Designing an antibody Fv against a bacterial Ig-like domain

A loop methionine sits at the centre of this site, surrounded by side chains from both antibody chains. It belongs to the target, an Ig-like domain-containing protein from a Gemmatimonadota bacterium.

Target sequence: MIRRIFPIILLAACAASGESDLDPGLSLTTEPAVAAAGQSVTLSLNNQTAWPVGYNLCTSLLERESGGNWEPVREDRICTMELRMLAPEADTQEQLELPTTLEPGTYRFSANVEDRGSIEQISSEPFEVR

Starting design: VH: EVQLQESGPSLVKPSQTLSLTCSVTGDSITFDFWSWIRKFPGNKLEYMGYILLDGSTFYHPSLKSRISITRDTSKNQYYLQLNSVTTEDTATYYCASGYLTVWGAGTTVTVSS VL: DIVLTQSPATLSVTPGDSVSLSCRASQSIDKNLHWYQQKSHESPRLLIKYASILESGIPSRFSGSGSGTDFTLSINSVETEDFGMYFCQQSYGQLVTFGGGTKLEIK

Predicted complex (target, then binder):
């Protein structure tokens, strides 16, 4: 089995200023830019590639910036193994509830997307939690 | 490329704990789902459960009282423990990643006195 | 639990024949049905995902169709390497389940 892995692209400074996507036509975004613990955030995946991609946004990993690194936040979210397919030029959204115990700080989501048999990791631009 | 390899005992006595290791090579253990599946004699497949990178787990309801799936990200490994085994736990055990897209080679475990 | 019923249990064919394998779900699972091949002494290999999407590296003689409760795996012109077990698998429900399998064997 041949599996292609795209490098993890850190979108912090570059993506926040409206720079182009570093992934080939895939983007992950969050709304709002400032949220509270326990608040629902909207996670959006956009597919501007020529082929369908597989996803499951429930399993997206919440990460906190700490000491120049991104550290996973434990969420204990229960997800099905449902594979969803996102067509070319389409987008999809999911509401994800932030943990009620979440500390203030800078956060992002990272999702794994299946692209033609390879898993690609894509991260959202950072957002703030107050 | 990602490769998975199961390891552990091929023979376990009834009432003991079955412990298996899945070793992942090629890439890190960062995928969404890291699963255990087993195949009984007679070609019946049973999904046993998963672990996610953040430590969240899901277990087959009939196994929930006896199963534990854990991981050690520093070793790029994850583990299955199945307590209080009986001969009905005789099966080939597989680890698998993602949406069950990459499977290990499987390891046959016989539960017998 | 979502039960997947595969039929027939065994299908005996000559290389070059075209065949269809059936998988029926006990409730609607939309298109969350996947097909695997397992040859003797090998691990399962994903063939078709999301009912009809051919996995990368799988020969185009394999195809899948269906949605809801009725699904079909088709093999156009069976080759000698195609003999073995075929399983369907659903991931719509909380618990992943597999069909009982269809054995494709040489006549």
């Amino acid at each position: 089995m041949i599996r292609r892995i795209f490098p993890i692209i850190l979108l912090a400074a570059c993506a926040a200023s409206g720079e182009s996507d570093l992934d080939p036509g895939l983007s992950l975004t969050t709304e709002p830019a400032v949220a509270a613990a326990g608040q629902s955030v909207t996670l959006s995946l956009n597919n501007q590639t020529a082929w369908p991609v597989g996803y499951n946004l429930c399993t997206s990993l919440l990460e906190r910036e700490s000491g120049g690194n991104w550290e996973p936040v434990r969420e204990d979210r229960i997800c099905t193994m449902e594979l969803r397919m996102l067509a070319p030029e389409a987008d999809t959204q999911e509401q994800l509830e932030l943990p009620t115990t979440l500390e203030p700080g800078t956060y992002r989501f990272s999702a794994n997307v299946e692209d033609r048999g390879s898993i690609e990791q894509i991260s959202s631009e950072p957002f703030e939690v107050r | 490329e990602v490769q998975l390899q199961e390891s552990g005992p091929s023979l376990v006595k009834p009432s003991q704990t079955l412990s298996l290791t899945c070793s992942v090579t090629g890439d890190s253990i960062t995928f969404d789902f890291w699963s255990w599946i087993r195949k009984f004699p007679g070609n019946k497949l049973e999904y046993m459960g998963y672990i996610l990178l953040d430590g969240s787990t899901f277990y087959h309801p009939s196994l929930k009282s006896r199963i534990s799936i854990t991981r050690d990200t520093s070793k790029n490994q994850y583990y299955l423990q199945l307590n209080s085994v009986t001969t009905e736990d005789t099966a080939t055990y597989y680890c698998a990643s993602g949406y069950l897209t990459v499977w290990g080679a499987g390891t046959t475990v016989t539960v017998s006195s | 639990d979502i039960v997947l019923t595969q039929s027939p249990a065994t299908l005996s064919v000559t290389p070059g024949d075209s065949v269809s394998l059936s998988c029926r779900a006990s409730q609607s699972i939309d298109k969350n049905l996947h097909w695997y091949q397992q040859k003797s002494h090998e691990s399962p290999r994903l063939l078709i995902k999301y009912a009809s999407i051919l996995e990368s590296g799988i020969p185009s003689r394999f195809s899948g169709s269906g949605s809801g409760t009725d699904f079909t795996l088709s093999i156009n012109s069976v080759e000698t390497e195609d003999f073995g077990m075929y399983f369907c698998q659903q991931s719509y429900g909380q618990l992943v389940t597999f069909g009982g399998g269809t054995k494709l064997e040489i006549k």

All structures and outcomes here are computed predictions, and none is measured in a lab. Binder residues are marked heavy or light, and unmarked residues are the target's. Numbering is sequential along each chain and follows no antibody scheme.

1. Q: What do heavy F31Y and heavy L53N do? A: Predicted affinity holds level, and the starting design stays. Heavy 31 trades a faint contact with N112 for packing against Q121. Heavy 53, which only grazed L61, now rests on it and hydrogen-bonds to the T59 backbone. Added contacts need not add predicted strength.

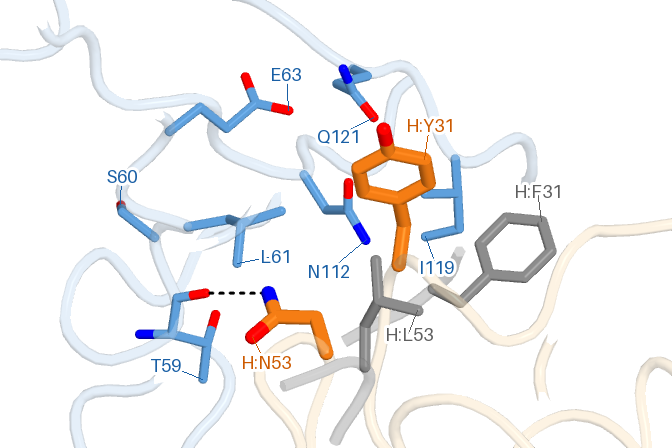
Heavy F31Y and L53N near T59, L61 and Q121, with old side chains gray, new ones orange and target residues blue. In every panel, a dashed line is a polar contact in that particular model; the text goes by what most predictions agree on, which may be fewer bonds.

2. Q: What follows from heavy D54S with light N32I? A: A large predicted gain, and both are kept. Heavy 54 leaves R74 but still bonds to the E75 backbone, while heavy S56 gains a bond to the R77 backbone. Light 32 loses its hydrogen bonds to E82 and L83 yet stays against E82. Removing a negative charge near E75 and D76 may help, though neither mutation is tested alone.

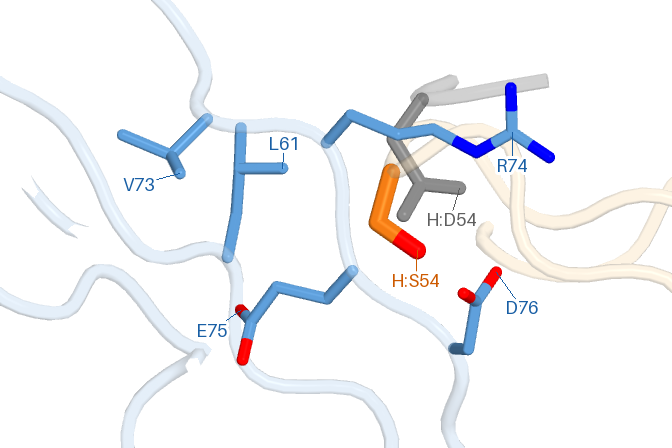
Heavy D54S beside R74, E75 and D76.

3. Q: How do heavy Y99I and light V96M fare? A: Predicted affinity decreases sharply. Heavy Y99 had bonded to N56 and lain against M81, E82 and L83, with light V96 also touching M81. The variant cannot be placed reliably, but isoleucine lacks the ring and hydroxyl, and the longer methionine may crowd M81.

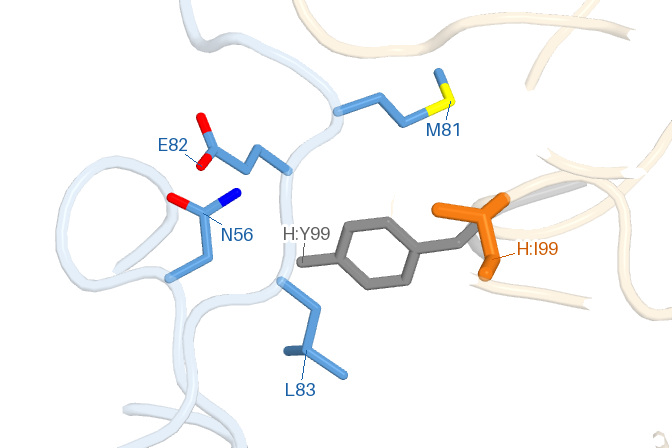
Heavy Y99I, overlaid on the earlier pose, near N56, M81 and L83.

4. Q: What about heavy Y50M with heavy T57M? A: This is a much poorer predicted binder, with no dependable arrangement on the target. Heavy T57 only brushed I78, whereas heavy Y50 bonded to the C79 backbone. Methionine has no hydroxyl to offer there, a plausible cause.

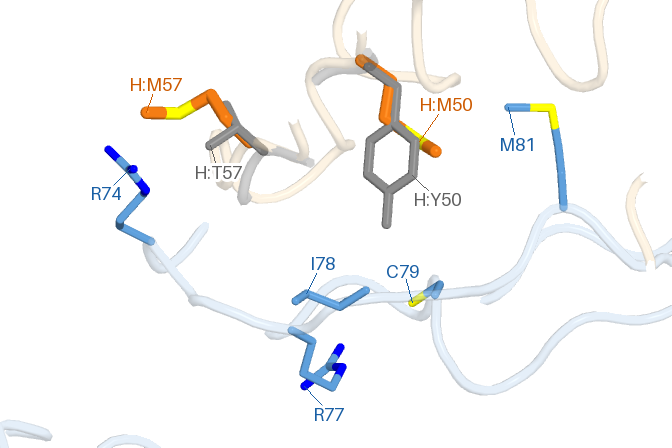
Heavy Y50M and T57M, overlaid on the earlier pose, near I78 and C79.

5. Q: What comes of heavy L53Y and light S91K? A: A predicted loss. Heavy 53 goes from grazing L61 to packing against L61 and P72. Light 91 still touches M81 but loses its bond to that backbone, and heavy D32 lets go of T59. A long, charged lysine probably suits the greasy surroundings of M81 poorly.

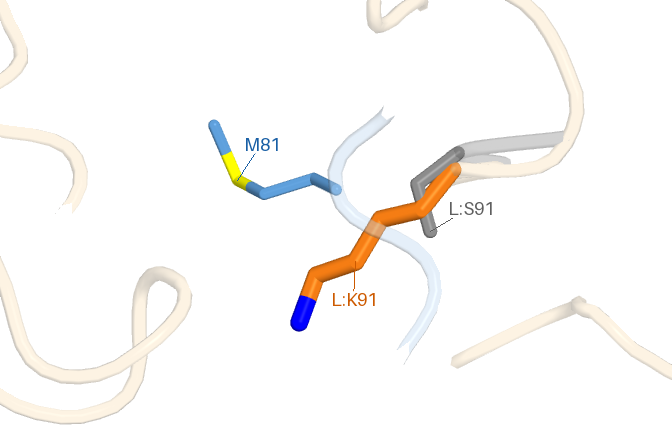
Light S91K beside M81.

6. Q: How do heavy G55N and heavy Y99E compare with the best design so far? A: They bring a large predicted loss, and the new contacts are uncertain. The heavy G55 backbone had bonded to R74. Glutamate at heavy 99 would replace the ring covering M81 and L83 with a negative charge near E82, probably a poor exchange.

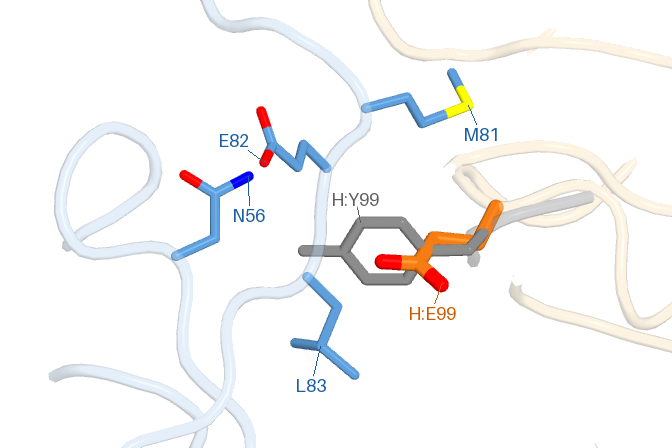
Heavy Y99E, overlaid on the earlier pose, near M81, E82 and L83.

7. Q: What happens with heavy F33W and heavy Y99L? A: Predicted affinity decreases steeply, leaving no trustworthy placement. Heavy F33 had nestled against T59, C79, T80 and M81, where tryptophan may be too bulky. Leucine keeps heavy 99 hydrophobic but offers neither a ring nor a side-chain hydrogen bond for N56.

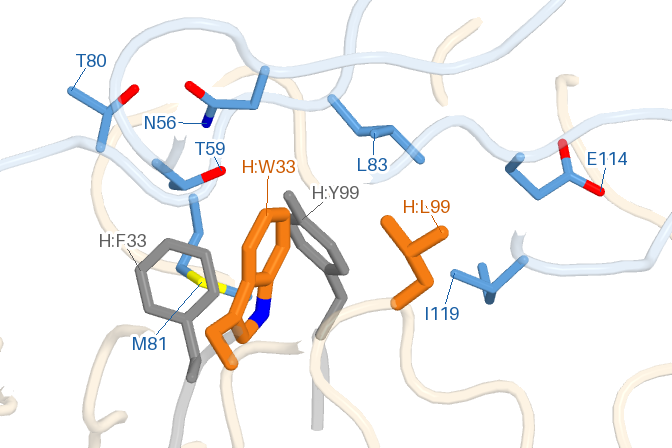
Heavy F33W and Y99L near N56, T59 and M81.

8. Q: What do heavy T30K and light Y92K bring? A: The variant is a better predicted binder, and both carry forward. Heavy 30 still lies against I119, and light 92, formerly grazing T80, now also grazes E82. The heavy I29 backbone gains a bond to N112, while heavy S56 loses some bonding to E75 and D76. The lysines may complement this acidic target, but no new salt bridge appears.

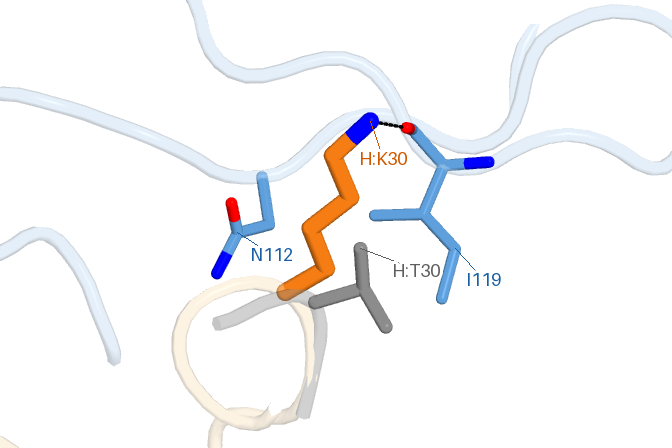
Heavy T30K near N112 and I119.

9. Q: What if heavy S54D and light K92Y restore the starting residues? A: The predicted loss is large, and the pose is unresolved. Heavy S54 had paired backbone to backbone with E75, while light K92 only skimmed T80 and E82. Both mutations make the binder more negative near acidic residues, consistent with the charge explanation for variants 2 and 8.

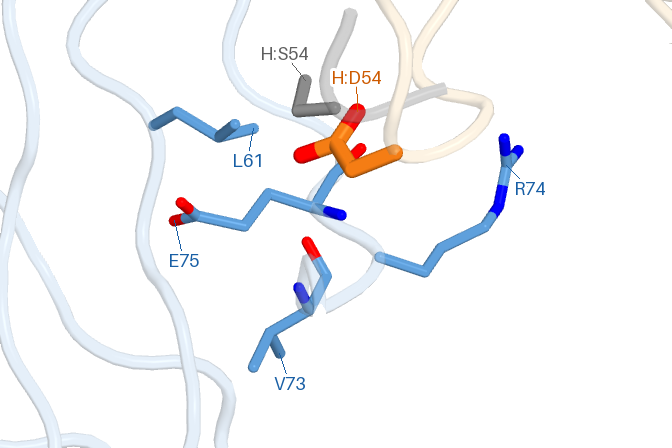
Heavy S54D, overlaid on the earlier pose, near R74 and E75.

10. Q: How do heavy L53T and heavy S54Y fare? A: They make a far poorer predicted binder. Heavy 53 settles closer against L61. Heavy 54 exchanges its backbone bond with E75 for a bond to R77 and packing against S60, L61, E75 and R77. Meanwhile, heavy residues 29 to 31 lose contacts with N112 and I119, suggesting that the bulky ring shifts the binder.

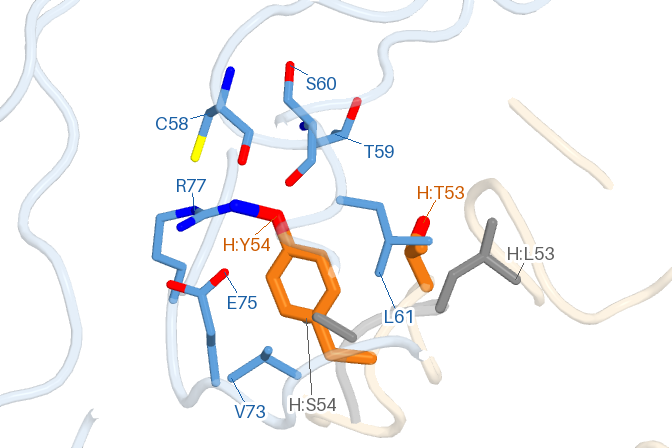
Heavy S54Y and L53T near L61, E75 and R77.

11. Q: What results from heavy F33W with heavy S56R? A: Predicted affinity decreases greatly. Tryptophan keeps the phenylalanine's partners. Heavy 56, previously lying along E75, D76 and R77, now reaches the T59 and S60 backbones and puts positive charge beside R77. Backbone pairing with E75 disappears, as does the bond from heavy Y99 to N56. Repulsion and crowding may both contribute.

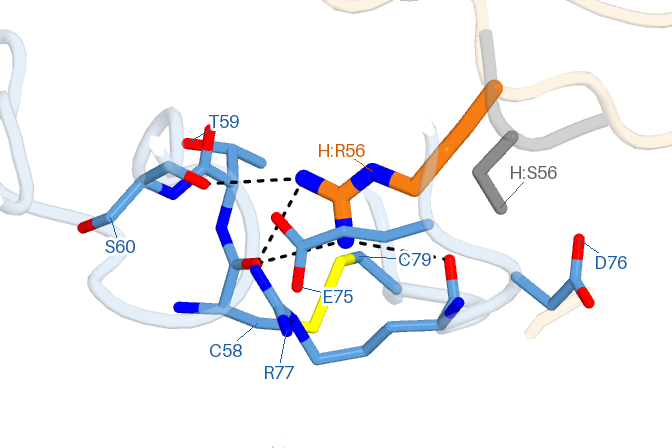
Heavy S56R near T59, S60, E75 and R77.

12. Q: And heavy S56R with heavy Y99A? A: A large predicted loss, with no reliable model of the complex. Arginine may again disturb the serine's fit along E75 to R77, while alanine is probably too small to reach N56 or cover M81 and L83.

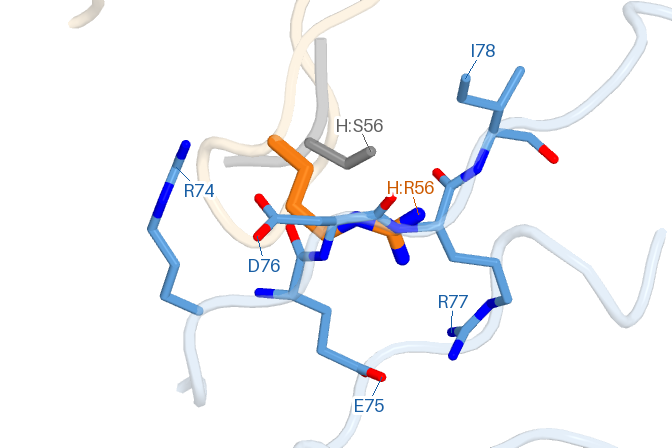
Heavy S56R, overlaid on the earlier pose, near E75, D76 and R77.

13. Q: What do heavy I29V and heavy F33L do? A: Predicted affinity decreases. The backbone bond to N112 passes from heavy 29 to heavy K30. Leucine at heavy 33 retains M81 but loses T59, C79 and T80, so reduced packing is the likelier cause.

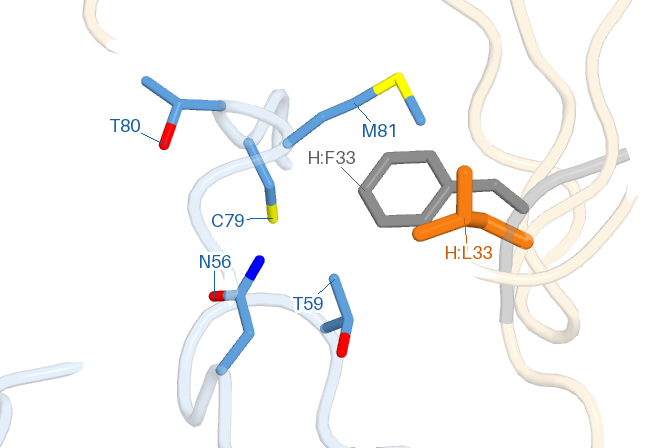
Heavy F33L near T59, C79, T80 and M81.

14. Q: What about heavy F31H with light Q94L? A: This pair gives a predicted gain and joins the best design so far. Light 94 goes from skimming I78 and T80 to packing against them, while heavy 31 loosens from I119 and heavy F33 leaves C79. Leucine's nonpolar fit with I78 may explain the gain, though its effect is not isolated.

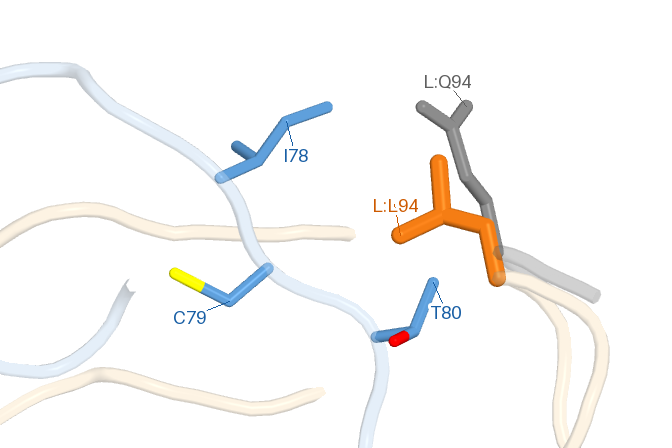
Light Q94L beside I78 and T80.

15. Q: What follows from heavy F33Y and heavy G55S? A: Predicted affinity is about unchanged, and neither is kept. Heavy 33 still meets T59 and M81, and now bonds to N56 and the T80 backbone. Heavy 55 turns a faint contact with R74 into a hydrogen bond. Heavy S56 loses its backbone pairing with E75, perhaps offsetting these additions.

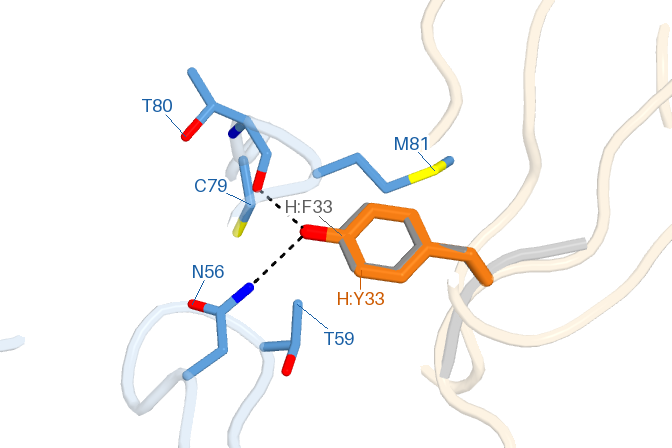
Heavy F33Y near N56, T80 and M81.

16. Q: How do heavy K30Y and light S91N fare? A: There is no clear predicted gain or loss, so neither carries forward. Heavy 30 stays against I119, trading a bond to its backbone for contact with Q121. Light N91 preserves the serine's packing and hydrogen bond with M81, although light V96 slips off that residue.

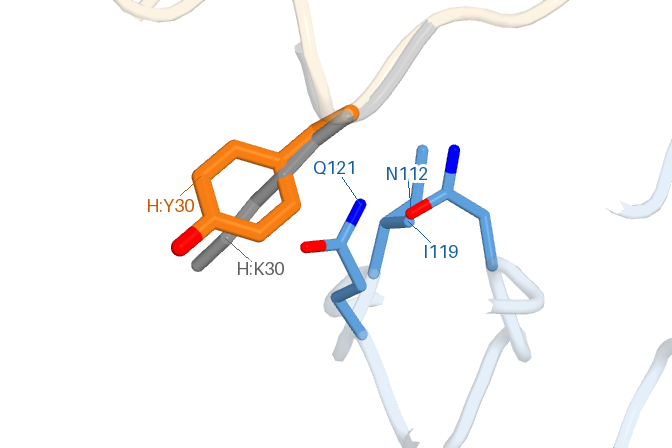
Heavy K30Y near I119 and Q121.

The best design overall is variant 14, a far better predicted binder than the start. It carries heavy T30K, F31H and D54S, and light N32I, Y92K and Q94L.

Final design: VH: EVQLQESGPSLVKPSQTLSLTCSVTGDSIKHDFWSWIRKFPGNKLEYMGYILLSGSTFYHPSLKSRISITRDTSKNQYYLQLNSVTTEDTATYYCASGYLTVWGAGTTVTVSS VL: DIVLTQSPATLSVTPGDSVSLSCRASQSIDKILHWYQQKSHESPRLLIKYASILESGIPSRFSGSGSGTDFTLSINSVETEDFGMYFCQQSKGLLVTFGGGTKLEIK

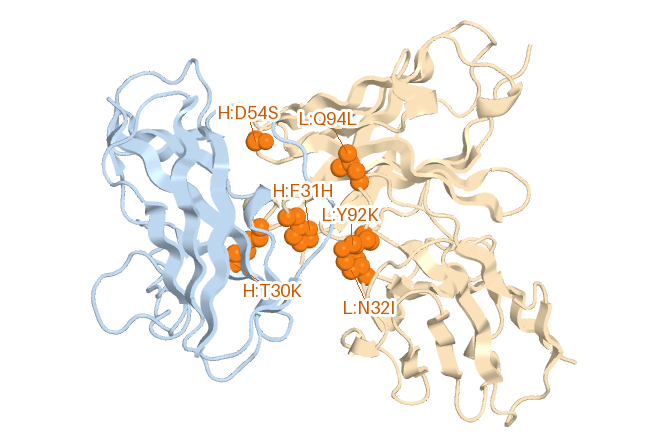
The whole final complex, with the target pale blue, the binder pale orange and side chains that differ from the start as orange spheres.

What does this target want? Because the mutations come in pairs, single-position preferences are inferences. The predictions favor enclosing M81 with heavy F33, Y47, Y99 and L100 and light S91 and V96. They favor tyrosine at heavy 99 and heavy 50, bonding to N56 and the C79 backbone, phenylalanine or tyrosine at heavy 33, and a small, neutral, polar side chain at light 91.

Around this core, they favor serines at heavy 54 and 56 along the E75 to R77 backbone, nonpolar side chains at light 32 and 94, and possibly lysine at light 92. Heavy D32 holds T59 and N112, light K49 pairs with E114, and heavy 30 and 31 tolerate variety. The predictions argue against replacing heavy Y99, tryptophan or leucine at heavy 33, acid or bulk at heavy 54, arginine at heavy 56, and lysine beside M81.